# Nanobody recognition of the XerC core-binding domain

The target was the core-binding domain of XerC, a tyrosine recombinase from Brucella suis biovar 1.

Target sequence: ADLAAAREEWLKSLKTMRRLSDNTLIAYERDTRQFLQFLTGHLGEPPSLKEIGNLRIADLRSFLANRRNDGAGARTLGRGLAGVRSLLRHLE

Starting nanobody (VHH): QLQLVESGGGLVQAGGSMRLSCAASRNIILYTMGWHRQAPGKQRELVAKIGNERTEYADSVKGRFTISRDNTKNTVYLQMNSLKVEDTAVYYCAAFSFATGKNYWGQGTQVTVSS

The site was mostly helical and spanned two stretches of the target, Leu49 to Leu60 and Arg85 to Glu92, where aliphatic side chains lay among charged ones. The nanobody's CDR2 loop faced the first stretch, while CDR1 and CDR3 each reached both.

All structures and mutation effects were inferred by computation, not measured. Residues are numbered sequentially along each chain, without an antibody scheme. Each trial mutated the best nanobody so far, called the reference, and was compared with it.

1. Mutating asparagine 52 to glutamine in CDR2 sent computed binding down. Asn52 had rested against target Lys50 and hydrogen-bonded to its backbone, while its own backbone bonded to target Asn54. The variant could not be placed reliably, but the extra methylene may have carried the amide past its partner.

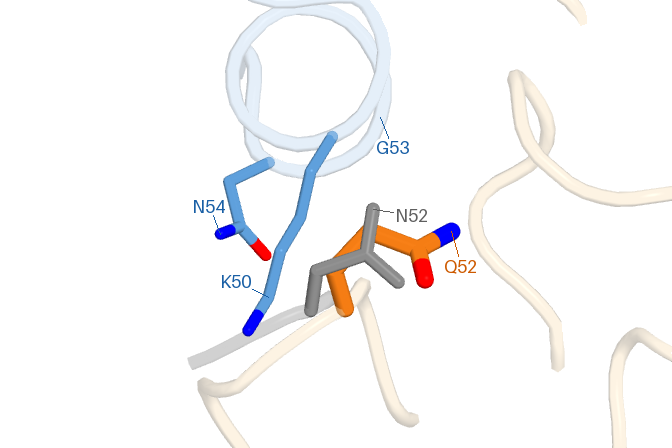
Asparagine 52 to glutamine, with the old side chain gray, the new one orange, and target Lys50, Gly53 and Asn54 blue. Only one of the repeated predictions is pictured each time, with dashes for its possible hydrogen bonds; only those that persist from model to model count as bonds in the text.

2. With phenylalanine 98 changed to leucine in CDR3, the nanobody was expected to be a stronger binder and became the reference. The ring had lain against target Leu55, Arg56, Leu60 and Leu88. Leucine kept the leucine contacts without Arg56, suggesting that a smaller aliphatic group fitted this hydrophobic patch better.

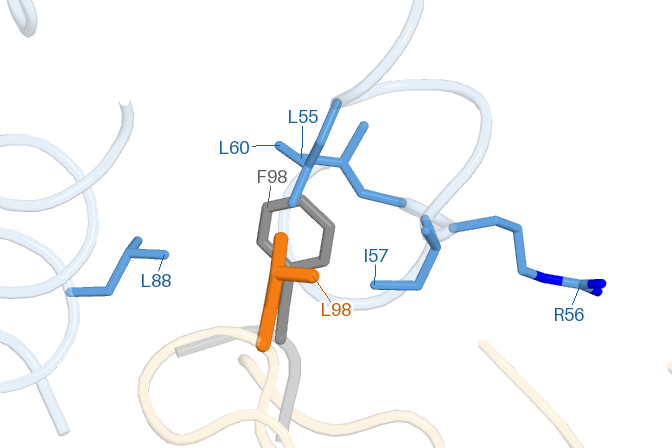
Phenylalanine 98 to leucine, among target Leu55, Arg56, Ile57, Leu60 and Leu88.

3. Computed binding went down on mutation of tyrosine 31 to leucine in CDR1. Tyr31 had leaned on target Glu92, and the variant's placement was uncertain. Leucine lacks both the flat ring and the hydroxyl, so it was plausibly a poorer neighbour for a glutamate.

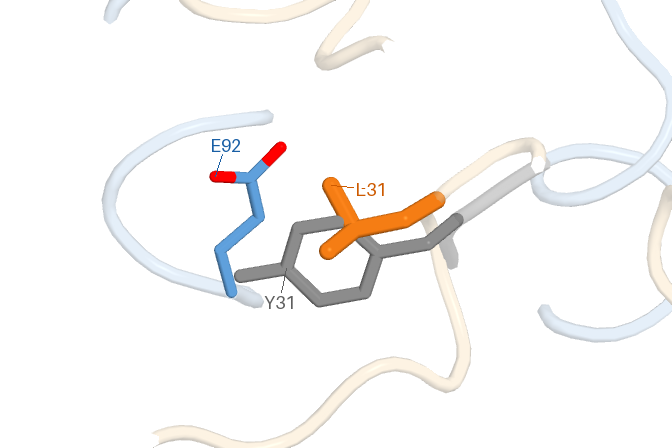
Tyrosine 31 to leucine, beside target Glu92.

4. Tyrosine 31 to threonine, together with lysine 49 to aspartate in CDR2, drove computed binding far down. Binder Lys49 had been near target Arg56, so reversing its charge might have relieved repulsion, but the ring against target Glu92 was removed as well. No dependable structure emerged, and the two effects could not be separated.

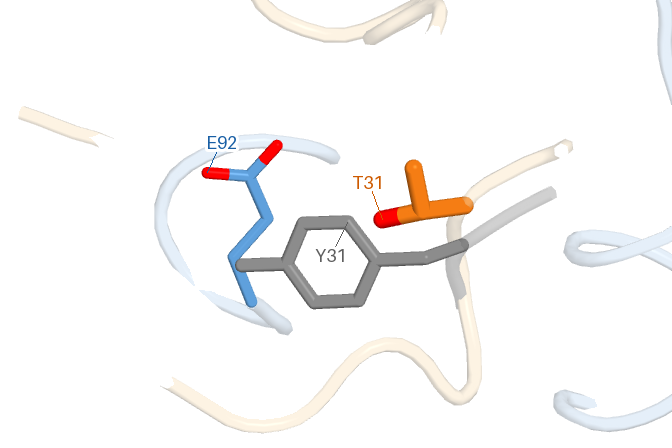
Tyrosine 31 to threonine, beside target Glu92.

5. A variant combining tyrosine 31 to asparagine with glutamate 53 to methionine in CDR2 was expected to be a weaker binder. Binder Glu53 had sat near the like-charged target Glu51, with its backbone bonded to target Asn54. Losing the tyrosine's contact may again have outweighed any electrostatic relief, although the new contacts were unresolved and neither mutation was tested alone.

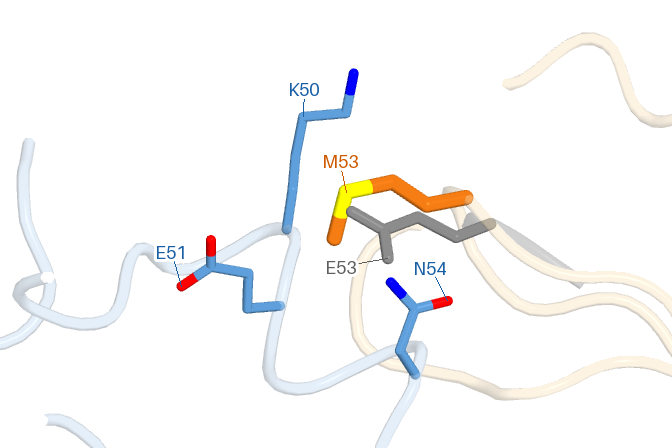
Glutamate 53 to methionine, near target Lys50, Glu51 and Asn54.

6. Changing glycine 51 to leucine in CDR2 brought computed binding sharply down. The glycine had only grazed target Gly53 and Asn54. A bulky hydrophobic group may have crowded this polar surface or distorted the loop, but the modelled complex was too uncertain to tell.

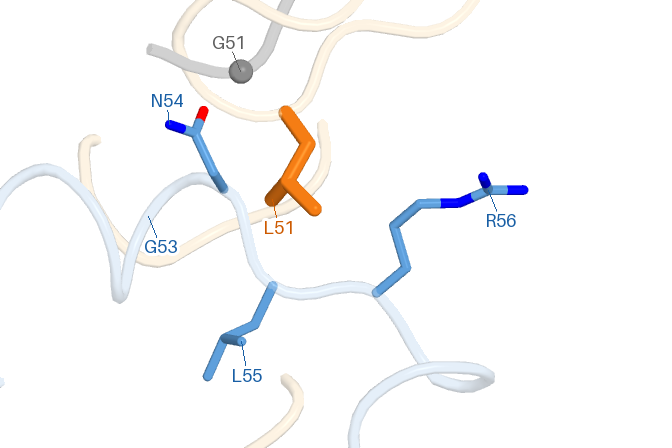
Glycine 51 to leucine, facing target Gly53, Asn54, Leu55 and Arg56.

7. Mutating threonine 100 to tyrosine in CDR3 sent computed binding up, and the variant became the reference. Threonine had made no lasting contact, whereas tyrosine reached target Arg89. Aromatic rings pair well with arginine's long chain and flat cationic tip, which probably explained the gain.

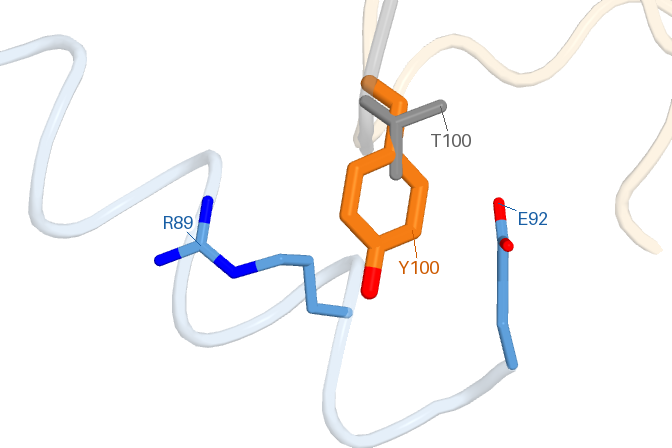
Threonine 100 to tyrosine, near target Arg89 and Glu92.

8. With glycine 51 changed to isoleucine and leucine 98 to phenylalanine, the nanobody was expected to be a much weaker binder. In the reference, Leu98 had nestled among target Leu55, Arg56, Ile57, Leu60 and Leu88. The variant had no reliable placement. Both mutations may have contributed, since one resembled that of trial 6 and the other reversed trial 2.

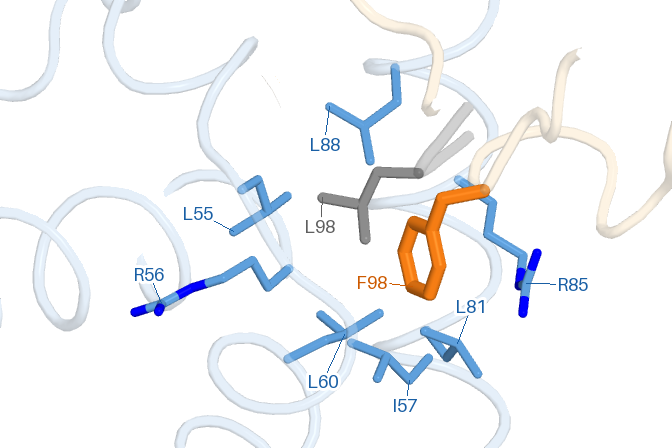
Leucine 98 to phenylalanine, with target residues including Leu55, Ile57, Leu60 and Leu88.

9. Computed binding went far down after mutation of asparagine 52 to isoleucine. The new contacts could not be established, but an isoleucine side chain cannot hydrogen-bond to the backbone of target Lys50. Its branch next to the main chain may also have fitted poorly.

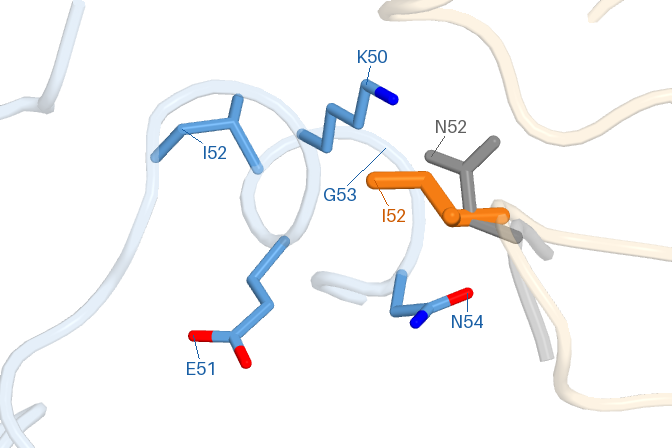
Asparagine 52 to isoleucine, alongside target Lys50 through Asn54.

10. Leucine 30 to glutamine in CDR1, paired with asparagine 52 to leucine, took computed binding steeply down. Leu30 had bridged both stretches of the site, touching target Leu49, Ile52, Leu91 and Glu92. The pair made a hydrophobic position polar and a hydrogen-bonding position nonpolar. Either mismatch could have mattered, and no trustworthy structure distinguished them.

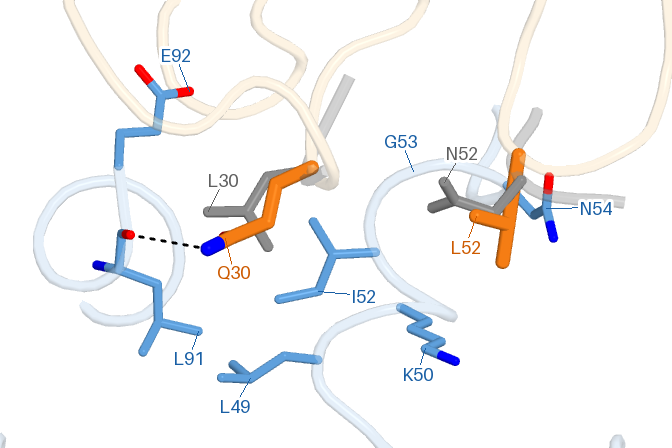
Leucine 30 to glutamine and asparagine 52 to leucine, with target residues including Leu49, Lys50, Ile52, Asn54 and Leu91.

11. Asparagine 52 to glutamine, now on the reference carrying Leu98 and Tyr100, was again expected to give a weaker binder. This time the contacts could be read. Gln52 touched target Lys50 and Asn54 and kept its backbone bond to Asn54, but the hydrogen bond to the Lys50 backbone was gone, with no new one in its place.

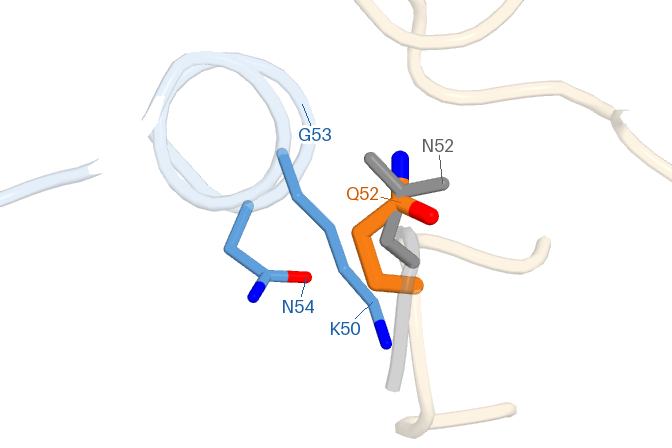
Asparagine 52 to glutamine, beside target Lys50, Gly53 and Asn54.

12. On mutation of asparagine 52 to threonine, computed binding went down by a wide margin. Threonine's hydroxyl could in principle have replaced the amide's bond to target Lys50, yet no convincing complex was predicted. Polarity alone seemed insufficient, and the beta-branching shared with isoleucine was a possible obstacle.

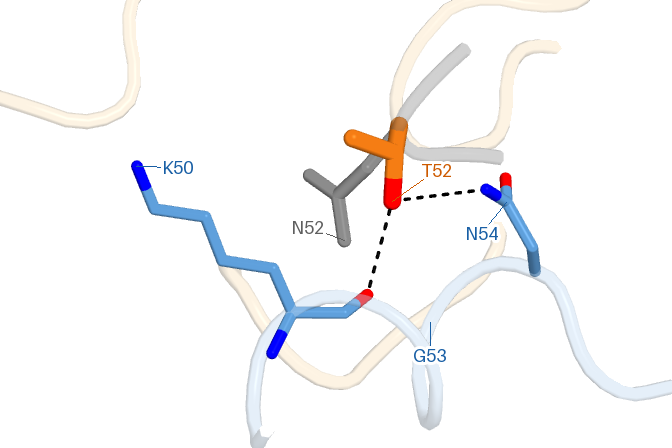
Asparagine 52 to threonine, beside target Lys50, Gly53 and Asn54.

13. Changing leucine 98 to isoleucine gave a nanobody expected to be a stronger binder, which became the reference. Ile98 kept target Leu55, Arg56, Ile57 and Leu60 but let go of Leu88. Nearby, the backbone of binder Ala99 gained a hydrogen bond to target Arg89, and binder Tyr100 reached target Glu92. The benefit may therefore have come from a better seating of CDR3 as a whole.

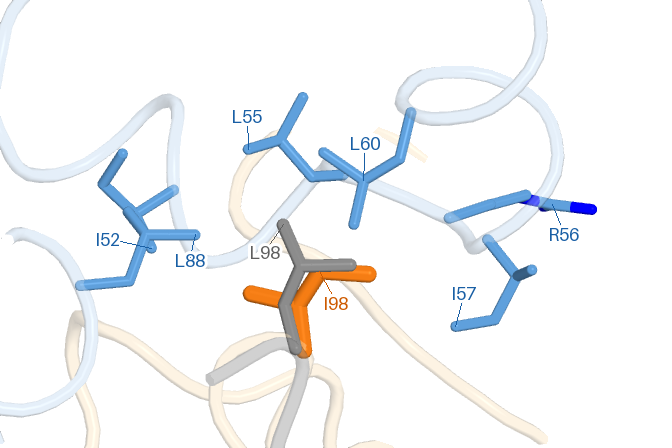
Leucine 98 to isoleucine, among target Ile52, Leu55, Arg56, Ile57, Leu60 and Leu88.

14. Mutating asparagine 52 to serine left computed binding about level, and the reference kept asparagine. Serine retained the contact with target Lys50 and the backbone bond to target Asn54. It traded the hydrogen bond to Lys50 for another to Asn54, apparently an even exchange for this small, unbranched polar residue.

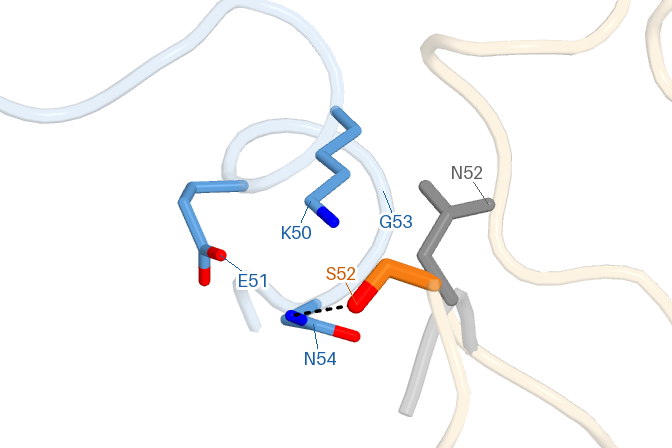
Asparagine 52 to serine, near target Lys50, Glu51, Gly53 and Asn54.

15. With glycine 51 changed to asparagine and tyrosine 100 to tryptophan, computed binding went up, and both mutations entered the reference. Asn51 settled against target Asn54, which glycine had only brushed, while Trp100 kept target Arg89 but not Glu92. Elsewhere, binder Ile29 reached target Leu49, binder Glu53 gained a hydrogen bond to Asn54, and the backbone of binder Ile98 bonded to target Arg85. Binder Thr32 lost its bond to the backbone of target Gly53. Neither mutation could be credited alone, but position 51 evidently had room for a polar side chain.

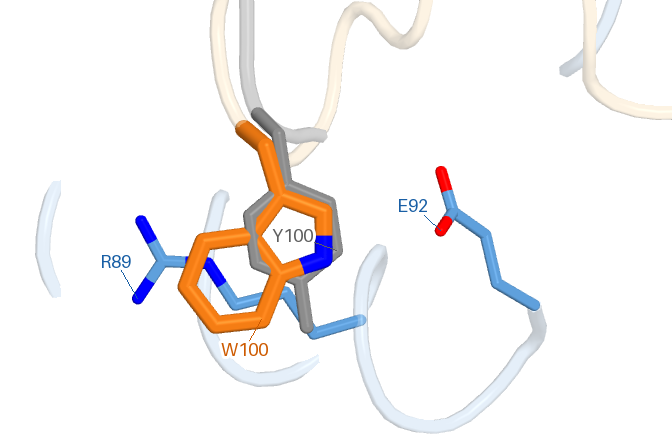
Tyrosine 100 to tryptophan, near target Arg89 and Glu92.

16. Threonine 32 to lysine in CDR1 was expected to make a weaker binder. Thr32 had by then only skimmed target Gly53, and lysine added just a glancing contact with target Arg56, while binder Ile98 lost touch with target Ile57. The long cationic chain may have disturbed neighbouring packing without finding a partner.

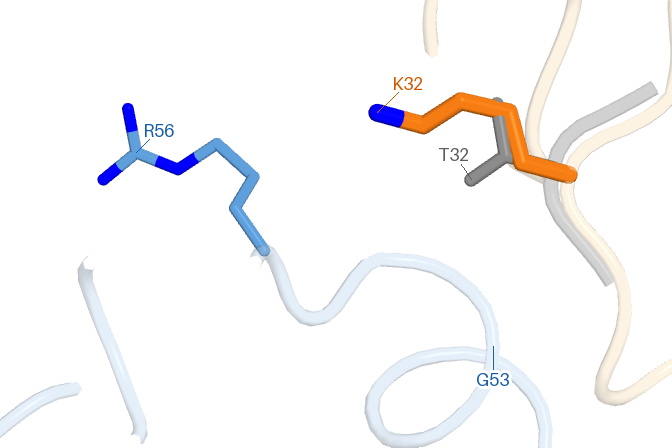
Threonine 32 to lysine, near target Gly53 and Arg56.

17. Isoleucine 29 to valine in CDR1, combined with tryptophan 100 to arginine, left computed binding essentially unchanged, and neither was kept. Val29 held target Lys50 but no longer reached Leu49. Arg100 lay against target Arg89 despite their like charges and formed a salt bridge with target Glu92, while binder Ala99 lost its backbone bond to Arg89. The gains and losses may have cancelled.

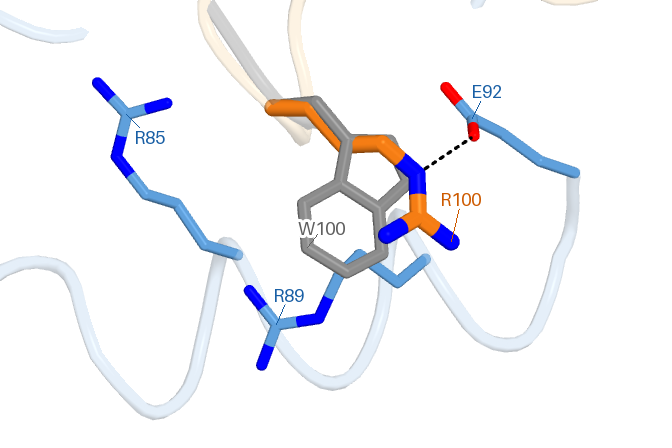
Tryptophan 100 to arginine, near target Arg85, Arg89 and Glu92.

18. Computed binding held roughly steady on mutation of leucine 30 to valine, so the reference stood. Valine kept target Ile52 and Glu92 but fell short of Leu49 and Leu91. Binder Ala99 lost its bond to target Arg89, while binder Thr32 regained its bond to the backbone of target Gly53, perhaps in compensation.

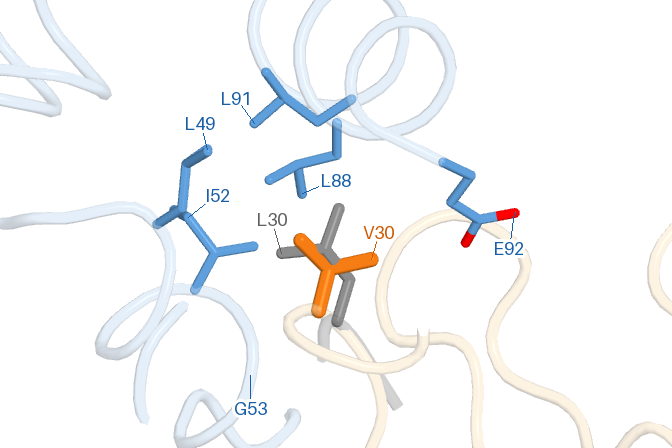
Leucine 30 to valine, with target residues including Leu49, Ile52, Leu91 and Glu92.

The best design came from trial 15. It differed from the start by Asn51, Ile98 and Trp100, had a confidently modelled interface, and was expected to be a far stronger binder than the starting nanobody.

Final sequence: QLQLVESGGGLVQAGGSMRLSCAASRNIILYTMGWHRQAPGKQRELVAKINNERTEYADSVKGRFTISRDNTKNTVYLQMNSLKVEDTAVYYCAAFSIAWGKNYWGQGTQVTVSS

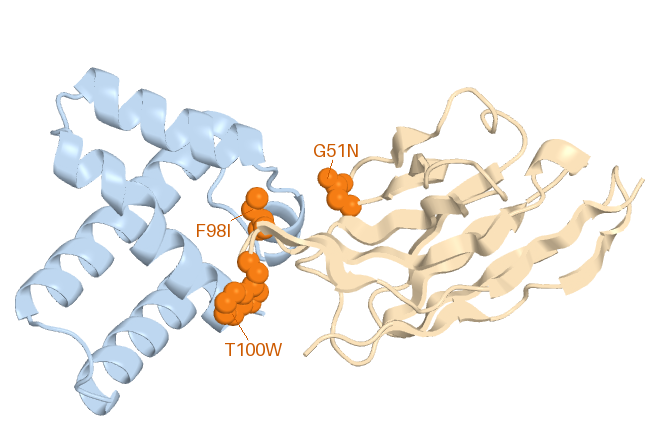
The final complex, with the target pale blue, the nanobody pale orange, and side chains that differ from the start as orange spheres.

For this target, the predictions favored a CDR3 with an aliphatic residue at position 98, isoleucine over leucine over phenylalanine, on the patch around target Leu55, Ile57 and Leu60. They also favored a large side chain at position 100 against target Arg89, where aromatics served well and arginine was tolerated in a paired mutation. Binder Phe96, Ser97 and Ala99 supplied further contacts but were never varied. In CDR1, every variant that removed Tyr31 from beside target Glu92 fared worse, while the hydrophobic positions 29 and 30 tolerated valine.

In CDR2, facing target Lys50 to Asn54, the predictions favored compact polar residues: asparagine or serine at binder position 52, and glycine or asparagine at 51. They disfavored bulky hydrophobic residues at 51, longer, beta-branched or nonpolar ones at 52, and lysine at CDR1 position 32.